A glutamate on one of the target's helices sits in the middle of this binding site, with hydrophobic side chains beside it and more charged residues further along the helix. The target is an IrrE N-terminal-like domain-containing protein from Rhodospirillales, possibly just one domain of it, and the binder is an antibody Fv. All structures and effects described here are computed from models of the interface, and none is measured.

Target sequence: MKYHPEALEPIVTFLRDIGIGVEFGPGAQNGFLPGVNIHAGVIHVDPETLVGSGDLLHEAGHIAIMPRRFHAQLGSDLEADTHRVIAQEVGEGIPSDPILAAPLQQGELMAQAWSYAAALHIGVPPACVFFPGSYKHHEYEGQHPMERWIESGSHFGLRALATVGMTGYAGLFALMGADNTLPPFPVMSRWVQD

Starting design: VH: EVKLEESGGGLVQPGGSMKLSCVASRFPLRAFSMNWVRQSPEKGLEWVAQIRPKFYNYATHYAESVKGRFTISRDDSKSSVYLQMNNLRAEDTGIYYCTGYFFDNWGQGTLVTVSA VL: DIVMTQAAPSVPVTPGESVSISCRSSKSLVRSNGGTYLYWFLQRPGQSPQLLIYRASNRRSGVPDRFSGSGSGTAFTLRISRVEAEDVGVYYCMQDYEYPYTFGAGTKLELK

Modelled complex:
């Protein structure tokens, strides 16, 4: 494991605490990311082939933004599975329920912001998630560009997470004063969507 | 395949000392807390000690019954965990297992017998 | 210390029957985030313990679906539907909510 192997235990502890299953073993094979795969909403890990410990938070972010009732139907292709399970419940197209619409429209950015907040909460470096090549971005001027965007307070994942009640509005989006009931990102009021 | 293998058990007199070893293969021991758990007919399964990885500053924790007598240690370069047992008592008799933080993997155990 | 109580030291069973094994803790094992720090193990004769259920209700991959864990707070149940001969052994509950980690005394599942 190239990036932050020391963060693996606290990451797995956190994921199990919020109700996302994590297991070690051969179920980690044949996923989109080396050393990690998803079966029925459970993250399977091979610590020997995993590139960075924060890839668990990357995958967990895609699961966590989905209401719990869908988790058992989520597998290796989280984007395709998200589309499929929502369409089965409410039909094709963009749902009127923002809790369902946001993962369809903003799922990648939501997972990025979620994984950043999780790293801070656990007390591990965000670089365990935002390492070179993660989220399909390499460093630019010494920092991962998605990490920089989140830290600037203008990343659309911040707004999307706040819009669906997982956190409060922060940075640029707090200027409107829209969320007086929840602590602002990166403090999460809810780790897994209902 | 993940494998944990304990060694160093045997017969020892009360008041004696013994050091157990646990070697991990295909398991990144340096990333995880490691536990010793013992088993006896009288007490069943009993957690004994834990040593945490570098992230937690190698913190150690002990069952009250072994504090001051047992010392858990690790050598991450050798993928190994150790249990130094001093001032052994008859009630320390049992099978000693090495297991990880999540209890997913257990060794086969090593027998410690404390008898006059 | 958290005391883990398995009131039944043994449960006789005929293959094909369903059984429940109970475990109680002296303190709630639920943290504020909803995580429940309870585990079930099976120890077959001559073998090391093996993890069946983690965090009260999560069946480990490879464990047959006839095993299920339930309960919350201080009262927990392991249910085994349609018991098979290979299920014979001693079942332990354990908590890792706080140090020291503690096990129940075990419940032996025996064939009649």
């Amino acid at each position: 494991m190239k990036y932050h192997p020391e963060a693996l235990e606290p990451i797995v502890t956190f994921l199990r605490d919020i109700g996302i299953g994590v297991e070690f073993g051969p179920g980690a094979q044949n996923g989109f990311l080396p050393g990690v795969n998803i079966h029925a909403g459970v993250i399977h890990v091979d610590p020997e082939t995993l590139v960075g410990s924060g890839d668990l938070l990357h995958e967990a972010g895609h699961i966590a933004i989905m209401p719990r009732r869908f988790h058992a139907q989520l597998g290796s292709d989280l984007e395709a599975d998200t589309h499929r399970v929502i369409a089965q419940e409410v039909g094709e197209g963009i749902p009127s329920d923002p809790i369902l619409a946001a993962p369809l429209q903003q799922g990648e950015l939501m997972a990025q912001a979620w994984s950043y907040a999780a790293a801070l909460h656990i007390g591990v470096p965000p670089a365990c998630v935002f390492f070179p090549g993660s989220y399909k971005h390499h460093e630019y001027e010494g920092q991962h560009p998605m990490e920089r965007w989140i830290e600037s307070g203008s990343h659309f994942g911040l707004r999307a997470l706040a819009t669906v009640g997982m956190t409060g509005y922060a940075g640029l989006f707090a200027l409107m004063g829209a969320d007086n009931t929840l602590p602002p990102f990166p403090v999460m009021s809810r780790w897994v969507q209902d | 395949e993940v494998k944990l293998e304990e060694s160093g058990g045997g017969l020892v007199q009360p008041g004696g000392s013994m050091k157990l070893s646990c070697v991990a293969s295909r398991f990144p021991l340096r990333a995880f807390s490691m536990n010793w758990v013992r088993q006896s007919p009288e007490k069943g399964l009993e957690w004994v000690a834990q040593i945490r990885p570098k992230f937690y500053n190698y913190a150690t924790h002990y069952a009250e019954s072994v504090k001051g007598r047992f010392t858990i240690s690790r050598d991450d370069s050798k993928s190994s965990v150790y249990l130094q047992m001093n001032n052994l008592r008859a009630e320390d008799t049992g099978i000693y297992y090495c297991t990880g933080y999540f209890f997913d993997n257990w060794g086969q155990g090593t027998l410690v017998t404390v008898s006059a | 210390d958290i005391v883990m109580t398995q009131a039944a030291p043994s449960v006789p069973v005929t293959p094909g029957e369903s059984v429940s094994i109970s475990c109680r803790s002296s303190k709630s094992l639920v943290r504020s985030n909803g995580g429940t720090y309870l585990y079930w193990f099976l120890q077959r004769p001559g073998q090391s313990p093996q993890l069946l259920i983690y965090r009260a209700s999560n069946r480990r991959s490879g464990v047959p679906d006839r095993f299920s864990g339930s309960g919350s707070g201080t009262a927990f149940t392991l249910r085994i539907s349609r018991v098979e001969a290979e299920d014979v052994g001693v079942y332990y509950c354990m908590q890792d909510y706080e140090y020291p980690y503690t096990f129940g005394a075990g419940t032996k599942l025996e064939l009649k």

Residues are numbered sequentially along each chain, not by an antibody scheme, and binder residues are called heavy or light. The central glutamate is target Glu9, which is surrounded by the heavy chain's loops. The light chain meets target Arg16 and Asp17 and the strand carrying Glu23. Each mutant is made from, and compared with, the working design, meaning the best one so far.

What happens when heavy tyrosine 101 is changed to aspartate?

Prediction: The mutation is computed to be about neutral, and the working design stays. In CDR-H3, Tyr101 rests against target Glu9, whereas aspartate puts a negative charge near that acid. Heavy Phe32 also loses touch with Glu9 but reaches target Pro47, and heavy Arg30 and Ala31 meet target Pro5. These gains may offset the expected repulsion.

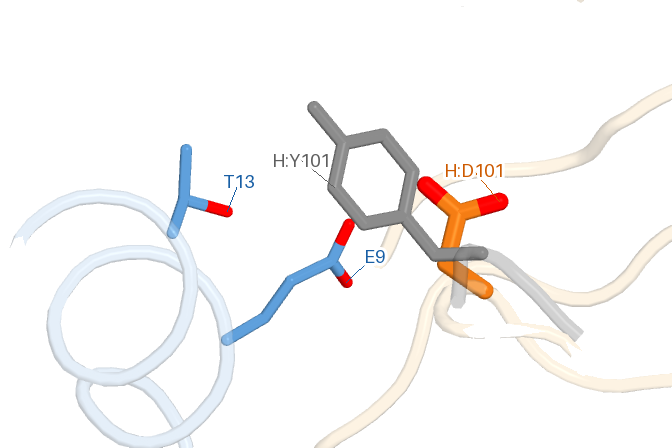
Heavy tyrosine 101 to aspartate near target Glu9 and Thr13, with the old side chain gray, the new one orange and target residues blue. The close-ups each come from a single predicted structure, whose polar contacts are dashed; the description keeps to bonds found in a majority of the models.

How does heavy arginine 26 to alanine affect the interface?

Prediction: Binding is predicted to stay much the same, so Arg26 is retained. Either residue at this CDR-H1 position only grazes target Glu48, which suggests the positive charge contributes little. A salt bridge between heavy Asp104 and target Arg16 disappears without evident cost.

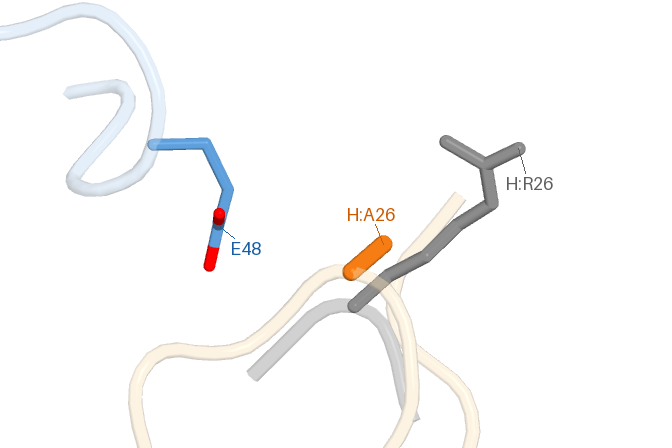
Heavy arginine 26 to alanine, shown with target Glu48.

What does heavy serine 33 to lysine do?

Prediction: This mutation is computed to be strongly unfavorable and is dropped. Ser33, in CDR-H1, hydrogen bonds to target Glu9 through both its backbone and its hydroxyl. Lysine might seem a natural partner for an acid, but the mutant cannot be placed reliably on the target, so its contacts are unknown. A long side chain may not fit where serine sits so close.

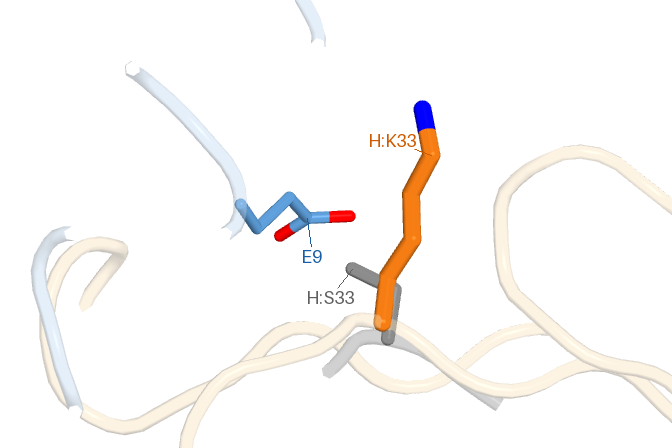
Heavy serine 33 to lysine, shown with target Glu9.

How does the design respond to light asparagine 33 to histidine?

Prediction: The computed effect is negligible, and the working design is unchanged. Asn33, in CDR-L1, lies against target Asp17, while histidine only brushes Asp17 and Ile18. The asparagine's contact appears to be a minor one.

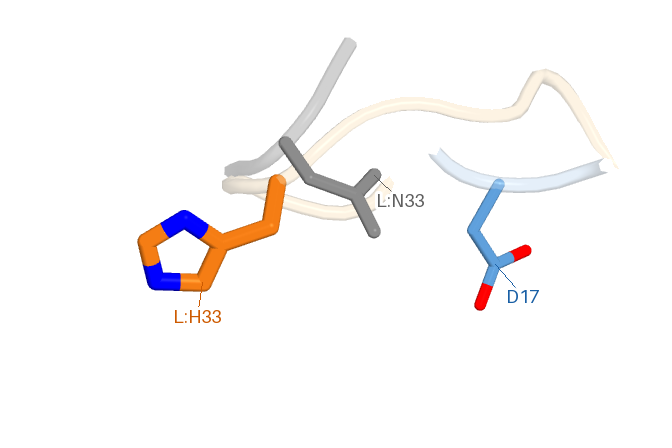
Light asparagine 33 to histidine beside target Asp17.

What if heavy serine 33 is changed to histidine?

Prediction: The mutant is predicted to bind far more weakly, and serine stays. As with lysine, no dependable binding arrangement emerges to replace the hydrogen bonds to target Glu9. Both replacements can donate hydrogen bonds and both are larger than serine, so lack of room is a plausible, though unconfirmed, explanation.

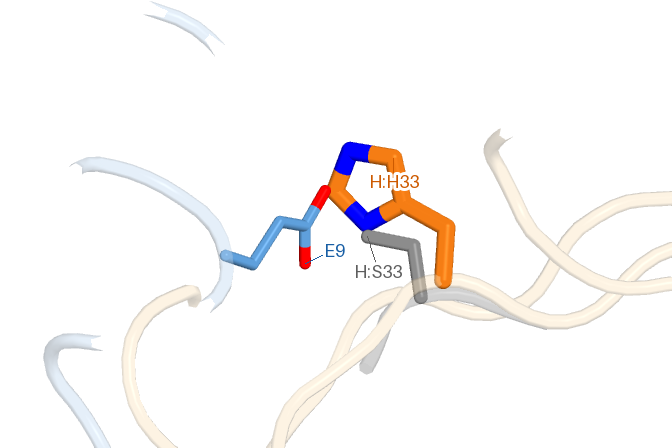
Heavy serine 33 to histidine, shown with target Glu9.

What follows from heavy phenylalanine 55 to serine?

Prediction: Weaker binding is predicted, so Phe55 is kept. Its CDR-H2 ring spans target Glu6 and Pro10 on the helix and Val124 in a neighboring loop. Serine reaches only Glu6. The likely cost is leaving the nonpolar surfaces of the proline and valine uncovered.

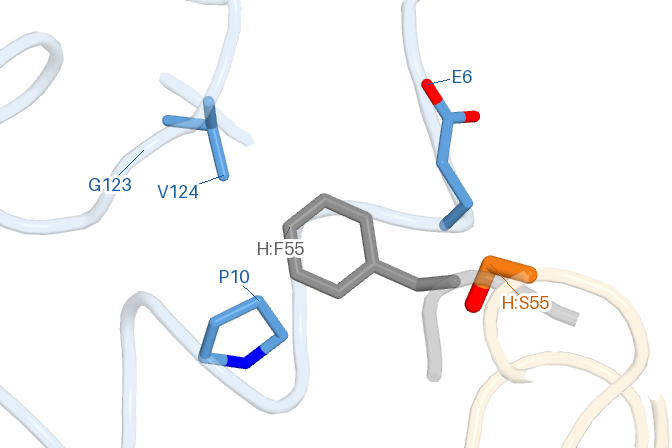
Heavy phenylalanine 55 to serine, with target Glu6, Pro10, Gly123 and Val124.

What is the effect of light tyrosine 37 to arginine?

Prediction: The change is computed to be favorable, and this mutant becomes the working design. Tyr37, in CDR-L1, offers target Asp17 a neutral hydrogen bond. Arginine forms a salt bridge instead, adding charge attraction that probably suits the carboxylate better. Light Tyr54 also gains a hydrogen bond to target Glu23, which may contribute.

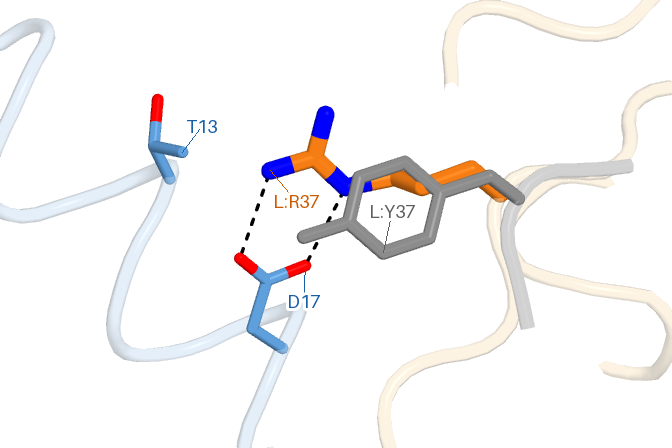
Light tyrosine 37 to arginine near target Thr13 and Asp17.

Does heavy arginine 30 to lysine make a difference?

Prediction: The mutant is predicted to bind about as tightly as the working design, which keeps Arg30. Neither side chain at this CDR-H1 position holds a consistent contact with the target here. Exchanging one positive residue for another presumably leaves the interface undisturbed.

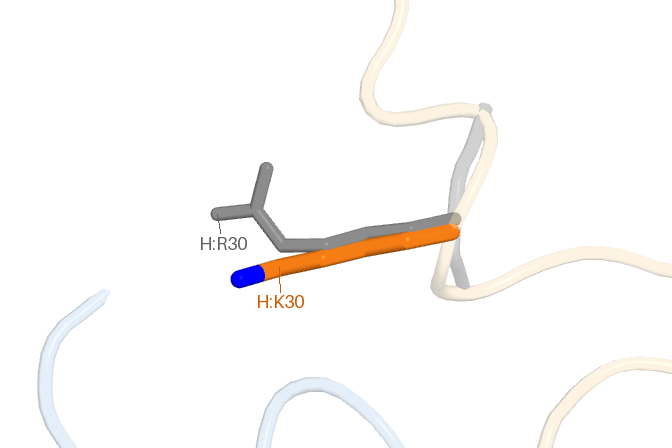
Heavy arginine 30 to lysine, with no target residue near enough to be drawn.

What about light arginine 55 to lysine?

Prediction: The swap is computed to be highly unfavorable, and Arg55 remains. In CDR-L2, the arginine lies against target Arg16. Lysine keeps that contact and adds hydrogen bonds to the backbone of Arg16 and Asp17. However, heavy Asp104 loses its salt bridge to Arg16, and light Tyr54 loses a hydrogen bond to the backbone of target Val22.

The Asp104 bridge was lost harmlessly before, so the disturbance of Tyr54 is the likelier cause. Arginine's flat guanidinium group may support this region in a way that lysine's amine cannot, although the contacts do not fully explain so large an effect.

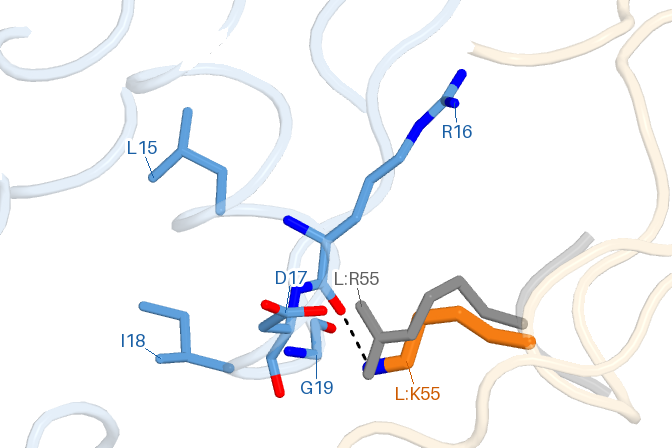
Light arginine 55 to lysine, with target Leu15, Arg16, Asp17, Ile18 and Gly19.

How does light tyrosine 54 to methionine fare?

Prediction: Much weaker binding is predicted, and the mutation is discarded. Tyr54 is a framework residue, yet it lies across target Arg16, Gly21 and Glu23 and hydrogen bonds to Glu23 and the Val22 backbone. Methionine, with neither ring nor hydroxyl, retains only the Arg16 contact. The backbone hydrogen bond between light Gly35 and target Asp17 goes too.

New hydrogen bonds from the heavy Phe27 backbone to target Glu48 and from light Asn33 to target Asp17 do not compensate. The tyrosine seems to matter because it engages both the helix and the strand.

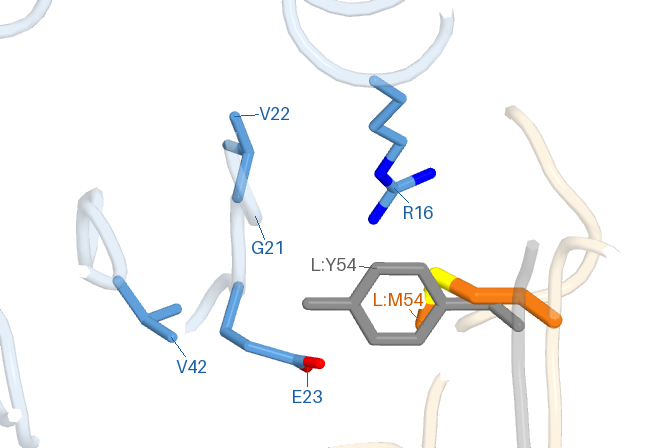
Light tyrosine 54 to methionine, with target Arg16, Gly21, Val22, Glu23 and Val42.

What comes of heavy phenylalanine 32 to tyrosine?

Prediction: The computed effect is sharply unfavorable, so phenylalanine stays. This CDR-H1 ring nestles against target Leu8, Glu9 and Phe24. Tyrosine still meets Leu8 and Phe24 but no longer Glu9, a small change that does not by itself account for the result. Its hydroxyl gains no hydrogen bond to the target, and burying an unpaired polar group in this hydrophobic patch could be costly.

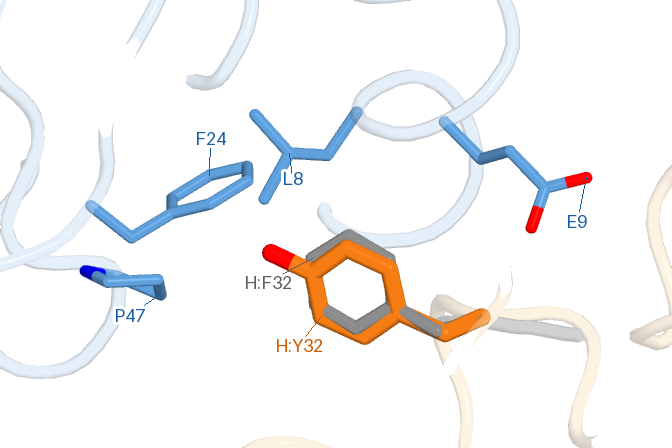
Heavy phenylalanine 32 to tyrosine among target Leu8, Glu9, Phe24 and Pro47.

How does heavy proline 53 to asparagine change things?

Prediction: This mutant is predicted to bind much more tightly and becomes the working design, with light Arg37 carried along. Pro53, in CDR-H2, makes only glancing contact with target Glu9. Asparagine settles against target Glu6 and hydrogen bonds to its backbone, which proline has no donor to do.

CDR-H1 gains contacts as well: heavy Pro28 with target Glu48, heavy Arg30 with target Pro5, and heavy Ala31 with target Leu8. Heavy Phe102 and Asp104 both let go of target Arg16. The benefit probably combines the new hydrogen bond with a closer fit around the start of the helix.

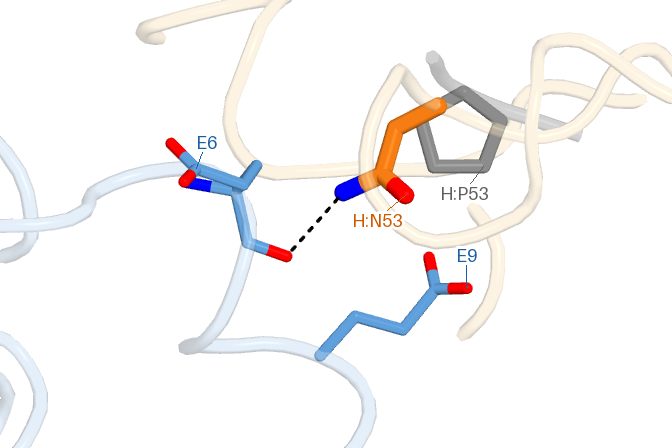
Heavy proline 53 to asparagine beside target Glu6 and Glu9.

What results from light serine 61 to histidine?

Prediction: No appreciable change in binding is predicted, and Ser61 stays. This CDR-L2 residue touches target Glu23 and hydrogen bonds to it through its own backbone, both of which histidine preserves. The ring also reaches target Pro26 and His44, but that extra surface apparently adds little.

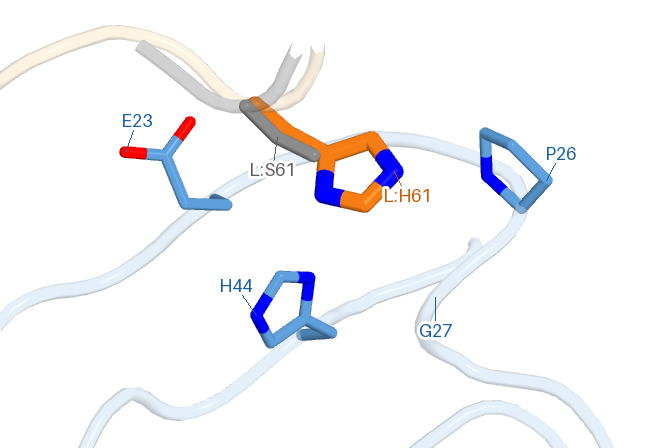
Light serine 61 to histidine, with target Glu23, Pro26, Gly27 and His44.

What is the outcome of heavy alanine 31 to glycine?

Prediction: The mutation is computed to be roughly neutral and is not adopted. Ala31, in CDR-H1, touches target Pro5 and Leu8. Glycine trades those contacts for a backbone-to-backbone hydrogen bond with target Glu9. Heavy Asn53 no longer rests against target Glu6, and light Arg37 loses its salt bridge to target Asp17. The gain and losses may balance, though the contacts alone do not show why.

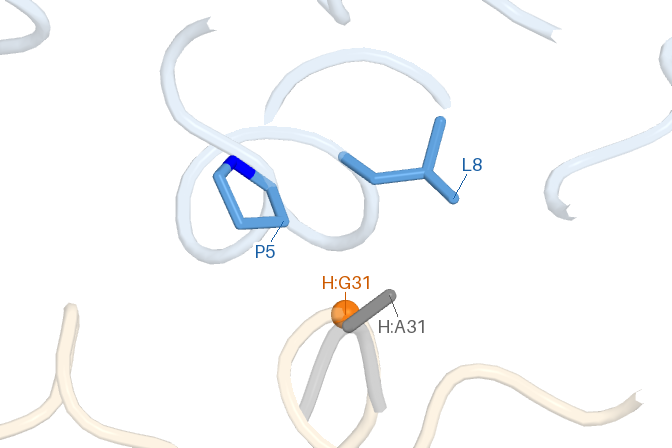
Heavy alanine 31 to glycine near target Pro5 and Leu8.

The best design overall carries two mutations, light tyrosine 37 to arginine and heavy proline 53 to asparagine. It is predicted to bind much more tightly than the starting design, and its interface is modelled with confidence.

Final design: VH: EVKLEESGGGLVQPGGSMKLSCVASRFPLRAFSMNWVRQSPEKGLEWVAQIRNKFYNYATHYAESVKGRFTISRDDSKSSVYLQMNNLRAEDTGIYYCTGYFFDNWGQGTLVTVSA VL: DIVMTQAAPSVPVTPGESVSISCRSSKSLVRSNGGTRLYWFLQRPGQSPQLLIYRASNRRSGVPDRFSGSGSGTAFTLRISRVEAEDVGVYYCMQDYEYPYTFGAGTKLELK

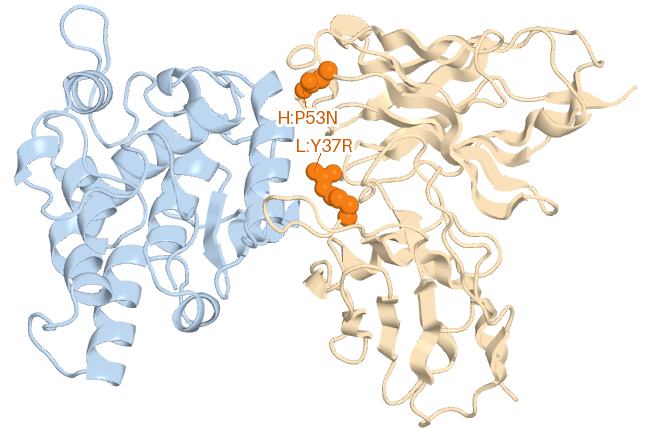
The whole final complex, with the target pale blue, the binder pale orange and the side chains that differ from the start as orange spheres.

Around target Glu9, the predictions favor a small hydrogen-bonding serine at heavy 33, supported by a salt bridge from heavy Arg52 and contact from heavy Phe102, neither of which was varied. They favor asparagine at heavy 53 to meet the target Glu6 backbone. The hydrophobic patches suit phenylalanine, at heavy 32 against target Leu8 and Phe24 and at heavy 55 over target Pro10 and Val124. On the light chain, the models prefer arginines at 37 and 55, both paired with target Asp17 in the final design, and a tyrosine at 54 reaching from target Arg16 to Val22 and Glu23.

Heavy 26, 30, 31 and 101 and light 33 and 61 tolerate the replacements tried, with no computed gain. The predictions argue against bulk at heavy 33, an added hydroxyl at heavy 32, a small polar residue at heavy 55, losing the tyrosine at light 54, and treating lysine as equivalent to arginine at light 55.